A nanobody against the UPF0434 protein GEMMAAP_01625

The target is GEMMAAP_01625, a small bacterial protein of the UPF0434 family. Its site combines an N-terminal helix with neighbouring loops and is largely hydrophobic, with a few charged residues. All structures and changes in binding described here are computed, not measured.

Target sequence: MSLAPELLKILVCPKSKAPLEYHAGPPEVLVCRESRLVYKVQDGIPVMLIEEAEPLDDAMYPPAA

Starting nanobody: QVQLVESGGGLAKPGGSLRLSCVATGTISHIFYMGWYRQAPGKDRELVAEISIGGRARYADSVKGRFTISRDDAKNAVYLQMSDLKSEDTAVYYCNIIVFDYEPDRIDFERYWGQGTRVTVSS

Structure prediction before any mutation:
Amino acid sequence: MSLAPELLKILVCPKSKAPLEYHAGPPEVLVCRESRLVYKVQDGIPVMLIEEAEPLDDAMYPPAA
Amino acid sequence: QVQLVESGGGLAKPGGSLRLSCVATGTISHIFYMGWYRQAPGKDRELVAEISIGGRARYADSVKGRFTISRDDAKNAVYLQMSDLKSEDTAVYYCNIIVFDYEPDRIDFERYWGQGTRVTVSS
């Protein structure tokens, strides 16, 4: 089960308002490079609360090479 | 503040067809997904089909090739065309919508359910 691509076009990071990068996982997440936050996706629904986001770890989610 | 009204359920014979309809009314923000779940007696509610705002559909394995989900954005409606019905399709079918709203520090998602419409498939 994956997040529909058209939804990625309309969702933005609630902190930075920047676009989100989708990772199908596992775990399924949305990454904001600008704010350096990782948002969980649970049962196909993003958990888009800043205080529940994890800090971005480049070892886990490397920038595109 | 969102109400969902299902219709189109009823009695069908094996191999028959039914079309379920669901209309959403009230204060509707941004639609994330619309879909159908079902619950047979003594079983857990299960996903049947869902369709995204862009029209991308997905189906439970048990209904692939037999059921088709569609939506009418002008009417805020979602439909389930059921074909080649089998006795195991007997259940109460529930319409479901997920909406979202932007807040200053988050995006809120909320799920709404309809009251259900019964589908009975028997010879």

Numbering runs sequentially along each chain and follows no antibody scheme. Initially, the binder's Phe32, Tyr33 and Ile53 gather around target Leu7. Its long third binding loop, CDR3, covers target Ile10 to Val12 and much of Ile45 to Leu49.

Introduced into the starting design, Gly55→Asp and Arg56→Phe produce essentially no net change in predicted binding. Both lie in CDR2. Position 55 makes no lasting contact either way, and Phe56 only grazes target Ala4 and Glu6, much as arginine does. Binder Tyr33 gains contact with target Ala4, but the starting design is retained.

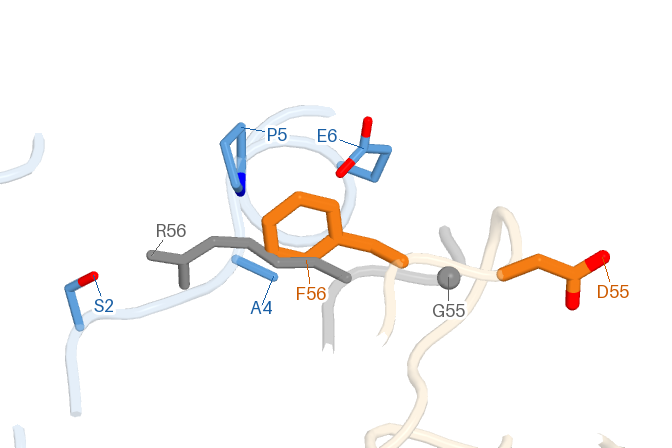
Arg56→Phe and Gly55→Asp near target Ala4, Pro5 and Glu6, with old side chains gray, new ones orange and target residues blue. Only one of the repeated predictions is pictured each time, with dashes for its possible hydrogen bonds; only those that persist from model to model count as bonds in the text.

With Phe32→Leu and Tyr102→Phe, the next candidate is predicted to bind tighter. In CDR1, leucine keeps target Leu7 but gives up Leu3 and Pro46. In CDR3, Phe102 merely brushes target Ile10, losing tyrosine's hydrogen bond to that backbone and its packing on Val12. Binder Phe109 gains target Leu7, while Tyr33 loses it and Phe100 loses target Leu11. These contacts do not readily explain the gain, and neither change can be credited alone. Both are carried forward.

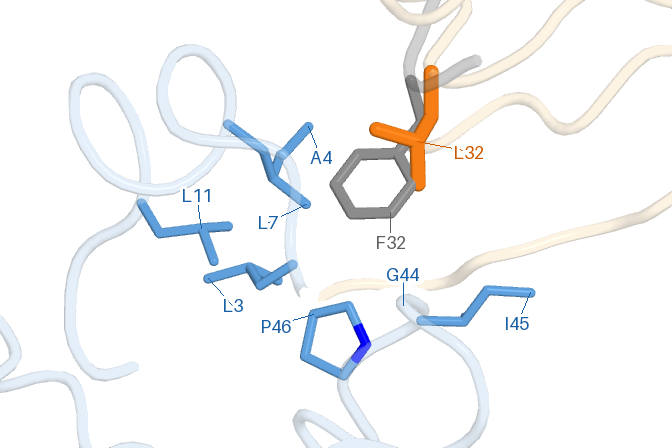
Phe32→Leu among target Leu3, Leu7 and Pro46.

If Asp105→Asn and Ile107→Asn are built into this CDR3, the target is expected to find it a far looser partner. Asp105 only skims target Pro14 and Ile50, whereas Ile107 packs against target Met48 and pairs with it through a backbone hydrogen bond. The candidate cannot be placed reliably, perhaps because polar asparagine is a poor neighbour for methionine.

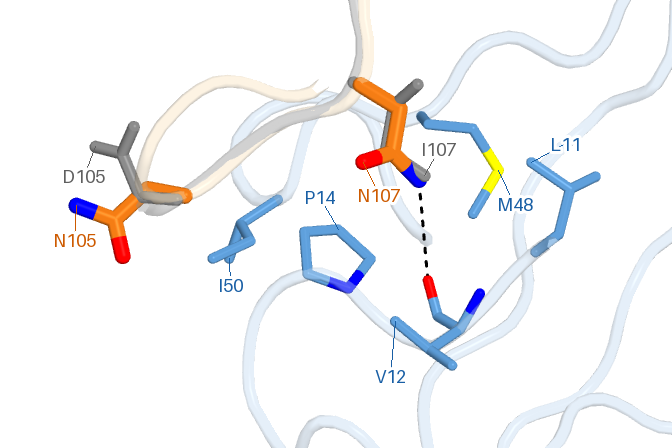
Ile107→Asn and Asp105→Asn near target Pro14, Met48 and Ile50.

The candidate carrying Tyr33→Leu and Phe100→Arg binds far less strongly in the model than the best design so far. Tyr33 by now rests on target Met1 and hydrogen-bonds to the Gly44 backbone, which a leucine side chain cannot do. Phe100 covers target Leu7 and Ile10, where arginine would bring charge onto a nonpolar surface. Either could account for the lack of a dependable complex.

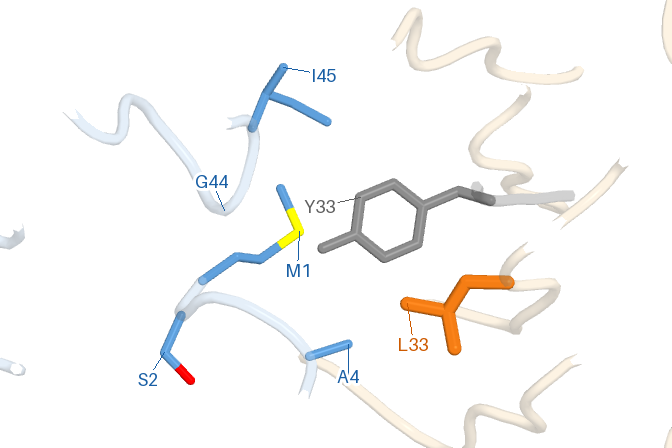
Tyr33→Leu beside target Met1 and Gly44.

For Leu32→Trp with Pro104→Asp, predicted binding goes down sharply. Leu32 sits against target Leu7, and the backbone of Pro104 hydrogen-bonds to target Lys17. No clear arrangement emerges for the candidate. Tryptophan may crowd the helix, or removing proline may loosen CDR3.

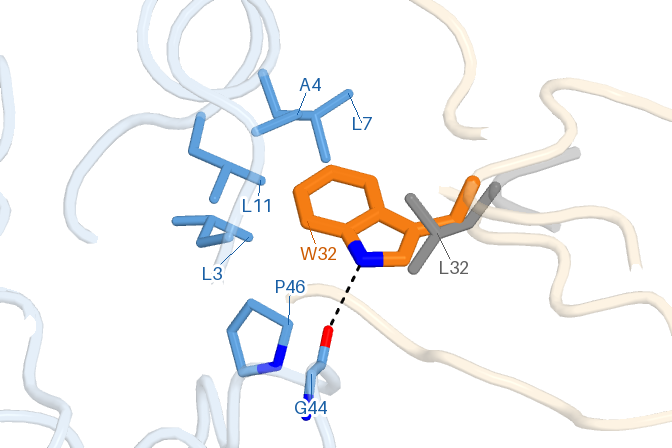
Leu32→Trp beside target Leu3, Leu7 and Pro46.

Arg58→Gln and Phe109→Lys produce a large computed loss in binding and leave the binder's position uncertain. Arg58, in CDR2, lies against target Met1. Phe109 spans target Leu7, Ile45, Pro46 and Met48, so lysine would plausibly pay heavily for burying its charge there.

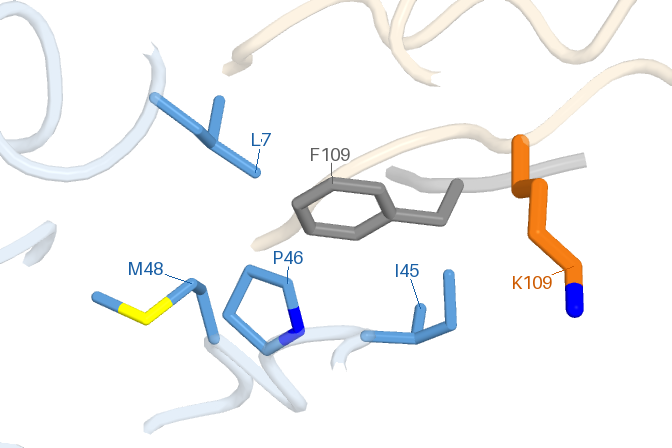
Phe109→Lys against target Leu7, Ile45, Pro46 and Met48.

Set against the best design so far, the Phe102→Trp and Asp105→Ile variant is predicted to bind much more weakly. The original residues make only glancing contacts, Phe102 with target Ile10 and Asp105 with target Pro14 and Ile50. Those say little about why the model finds no settled fit, although larger or branched side chains might reshape the loop.

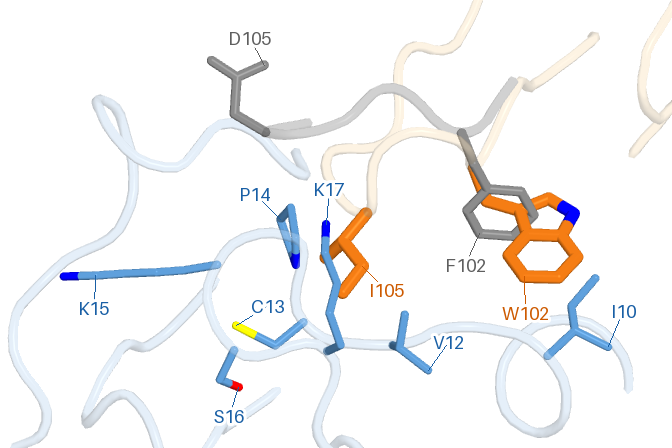
Asp105→Ile and Phe102→Trp, laid onto the earlier design's pose near target Ile10 and Pro14.

With Tyr33→Arg and Ala57→Pro engineered in, the target is expected to find the binder a tighter partner. Arg33 keeps target Met1 and trades the hydrogen bond to Gly44 for one to the Asp43 backbone. It also forms a salt bridge with target Asp43, as binder Arg58 now does too. Arginine suits this spot, its aliphatic stem lying along methionine while its charged tip meets aspartate. Position 57 stays clear of the target, though proline could contribute by stiffening CDR2. This candidate becomes the best design so far.

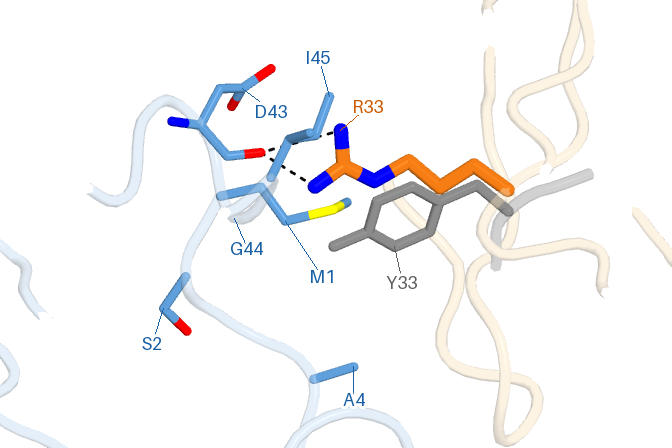
Tyr33→Arg beside target Met1, Asp43 and Gly44.

When Ser52→Asp and Arg106→Glu are assessed, the variant's modelled binding is far weaker. Ser52, in CDR2, has no persistent contact, while Arg106 leans on target Leu49. The candidate has no trustworthy placement, and its added negative charge may suit this acidic target poorly.

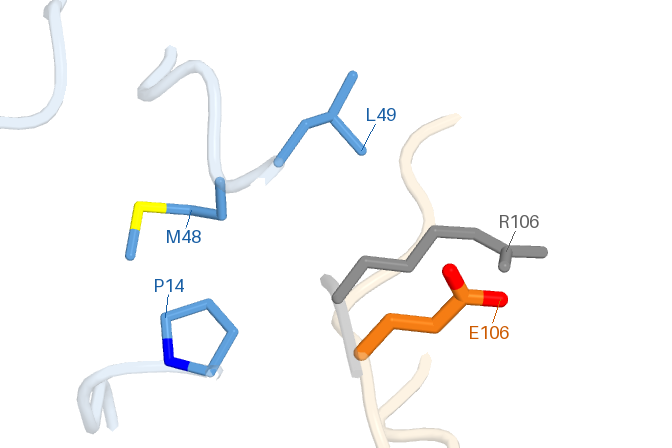
Arg106→Glu, laid onto the earlier design's pose near target Met48 and Leu49.

For Leu32→Phe together with Arg106→Glu, predicted binding goes down steeply. Phe32 still meets target Leu7, and Glu106 still meets target Leu49. Binder Ile53, Asp105 and Ile107 gain contacts with target Leu7, Ile50 and Leu11 respectively, but Arg33 loses its salt bridge to target Asp43. That loss may outweigh the extra packing. Glu106 is shared with the previous candidate, which makes it suspect without isolating it.

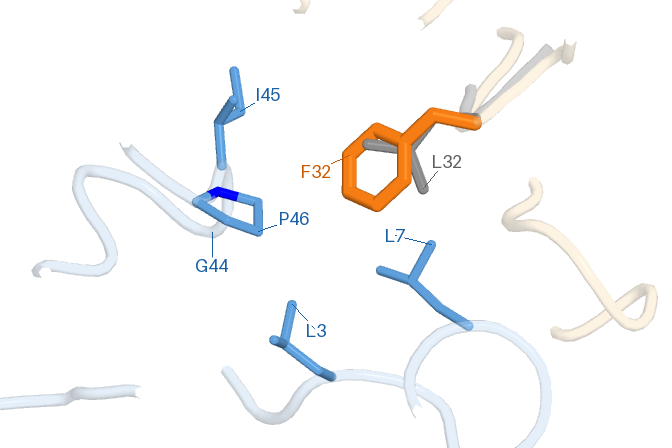
Leu32→Phe among target Leu3, Leu7 and Pro46.

Introducing Arg33→Leu and Phe100→Glu produces a large loss in predicted binding, with no well-defined complex. Leucine cannot reproduce arginine's polar bonds to target Asp43, and glutamate puts charge where Phe100 covers target Leu7 and Ile10. As with Arg100 earlier, the effect of that charge cannot be separated from that of Leu33.

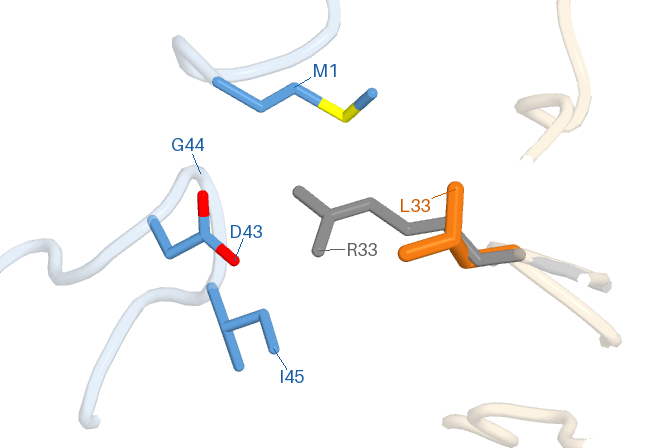
Arg33→Leu, laid onto the earlier design's pose beside target Met1 and Asp43.

The Ile98→Pro and Asp105→Gln variant is computed to bind far more weakly than the best design so far. Ile98 contacts target Ile45 from the base of CDR3, where proline could distort the strand. Asp105 only skirts target Pro14, Lys17 and Ile50, yet every candidate replacing it lacks a reliable fit, so it may help shape the loop.

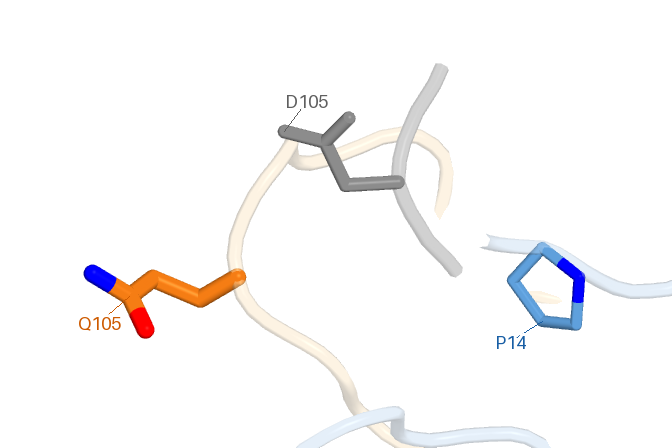
Asp105→Gln, laid onto the earlier design's pose near target Pro14.

Given Arg58→Met and Phe109→Tyr, the binder is expected to be a much looser partner, and its orientation is unresolved. Methionine might preserve Arg58's packing on target Met1, but not its salt bridge to Asp43. Tyrosine adds a hydroxyl that may be hard to accommodate among target Leu7, Ile45 and Pro46.

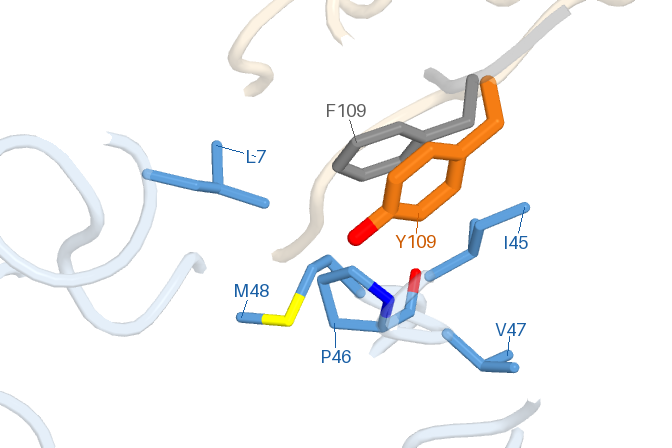
Phe109→Tyr, laid onto the earlier design's pose against target Leu7, Ile45 and Pro46.

The candidate with Gly54→Ala and Phe102→Lys binds far less strongly in the prediction, which offers no convincing placement. Gly54 just reaches target Glu6, and its flexibility may serve the CDR2 turn. Phe102 now rests on target Ile10, a surface probably better matched by a phenyl ring than by lysine.

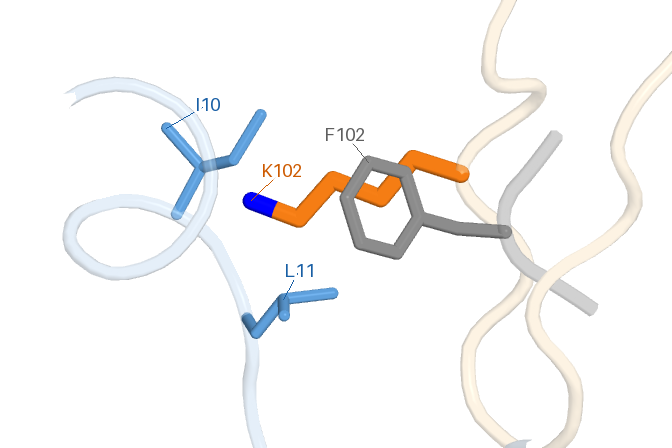
Phe102→Lys beside target Ile10 and Leu11.

For Ile53→Tyr with Glu103→Tyr, computed binding falls a long way. Ile53 lies against target Glu6, and Glu103 lightly contacts target Lys17. The added rings may crowd the interface or forfeit a weak charge attraction, but without a credible complex this remains conjecture.

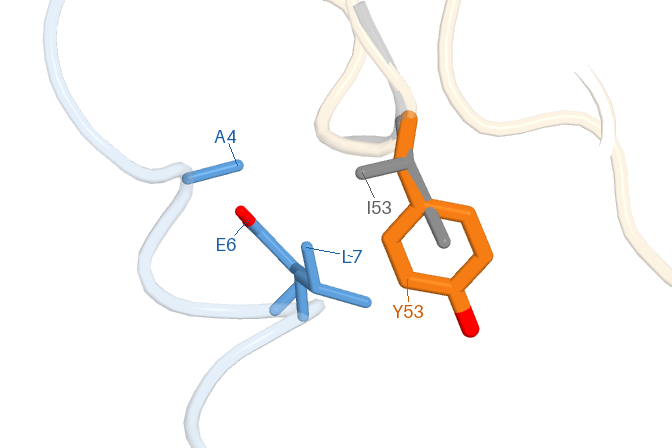
Ile53→Tyr, laid onto the earlier design's pose near target Ala4, Glu6 and Leu7.

Pro104→Val and Asp108→Gly produce a large predicted loss in binding, again without a secure placement. Pro104 makes its backbone hydrogen bond to target Lys17, and Asp108 grazes target Leu49. Both changes free the backbone, which could leave CDR3 less well organised.

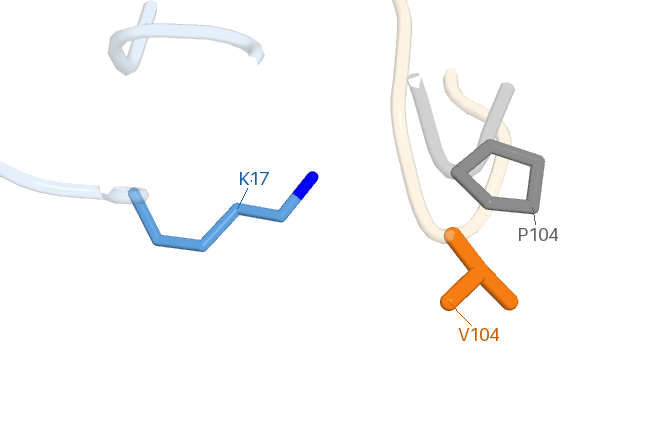
Pro104→Val, laid onto the earlier design's pose beside target Lys17.

The best design overall carries Phe32→Leu, Tyr33→Arg, Ala57→Pro and Tyr102→Phe. It is predicted to bind far better than the starting nanobody, with moderate confidence in the modelled interface.

Final sequence: QVQLVESGGGLAKPGGSLRLSCVATGTISHILRMGWYRQAPGKDRELVAEISIGGRPRYADSVKGRFTISRDDAKNAVYLQMSDLKSEDTAVYYCNIIVFDFEPDRIDFERYWGQGTRVTVSS

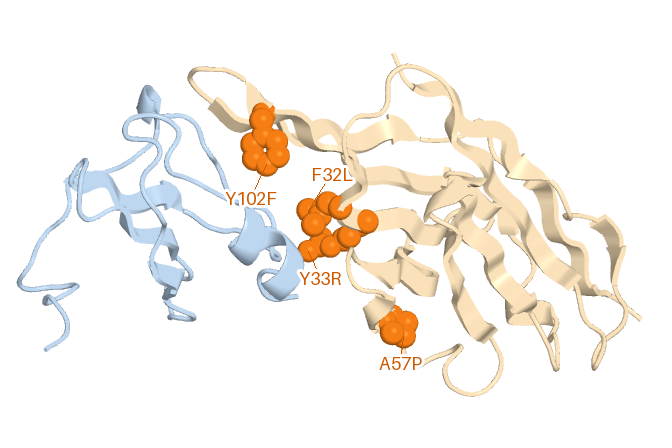
The final complex, with the target pale blue, the binder pale orange and the side chains that differ from the start as orange spheres.

The predictions favor a hydrophobic centre with positive charges at its rim. The binder's Leu32, Ile98, Phe100, Phe102 and Phe109 cover target Leu7, Ile10, Ile45 and Pro46. Its Arg33 and Arg58 flank target Met1 and pair with Asp43, while its Arg56 pairs with target Glu6, although replacing that arginine early on matters little. CDR3 is further held by backbone bonds from Pro104 to target Lys17 and from hydrophobic Ile107 to target Met48. Because changes come in pairs, the cautions are inferences. The predictions disfavor charge at binder positions 100, 102 and 109, extra bulk at 32, 53 and 102, glutamate at 106, loss of the arginines facing target Asp43, and substitutions at Pro104 or Asp105 that may disturb the loop.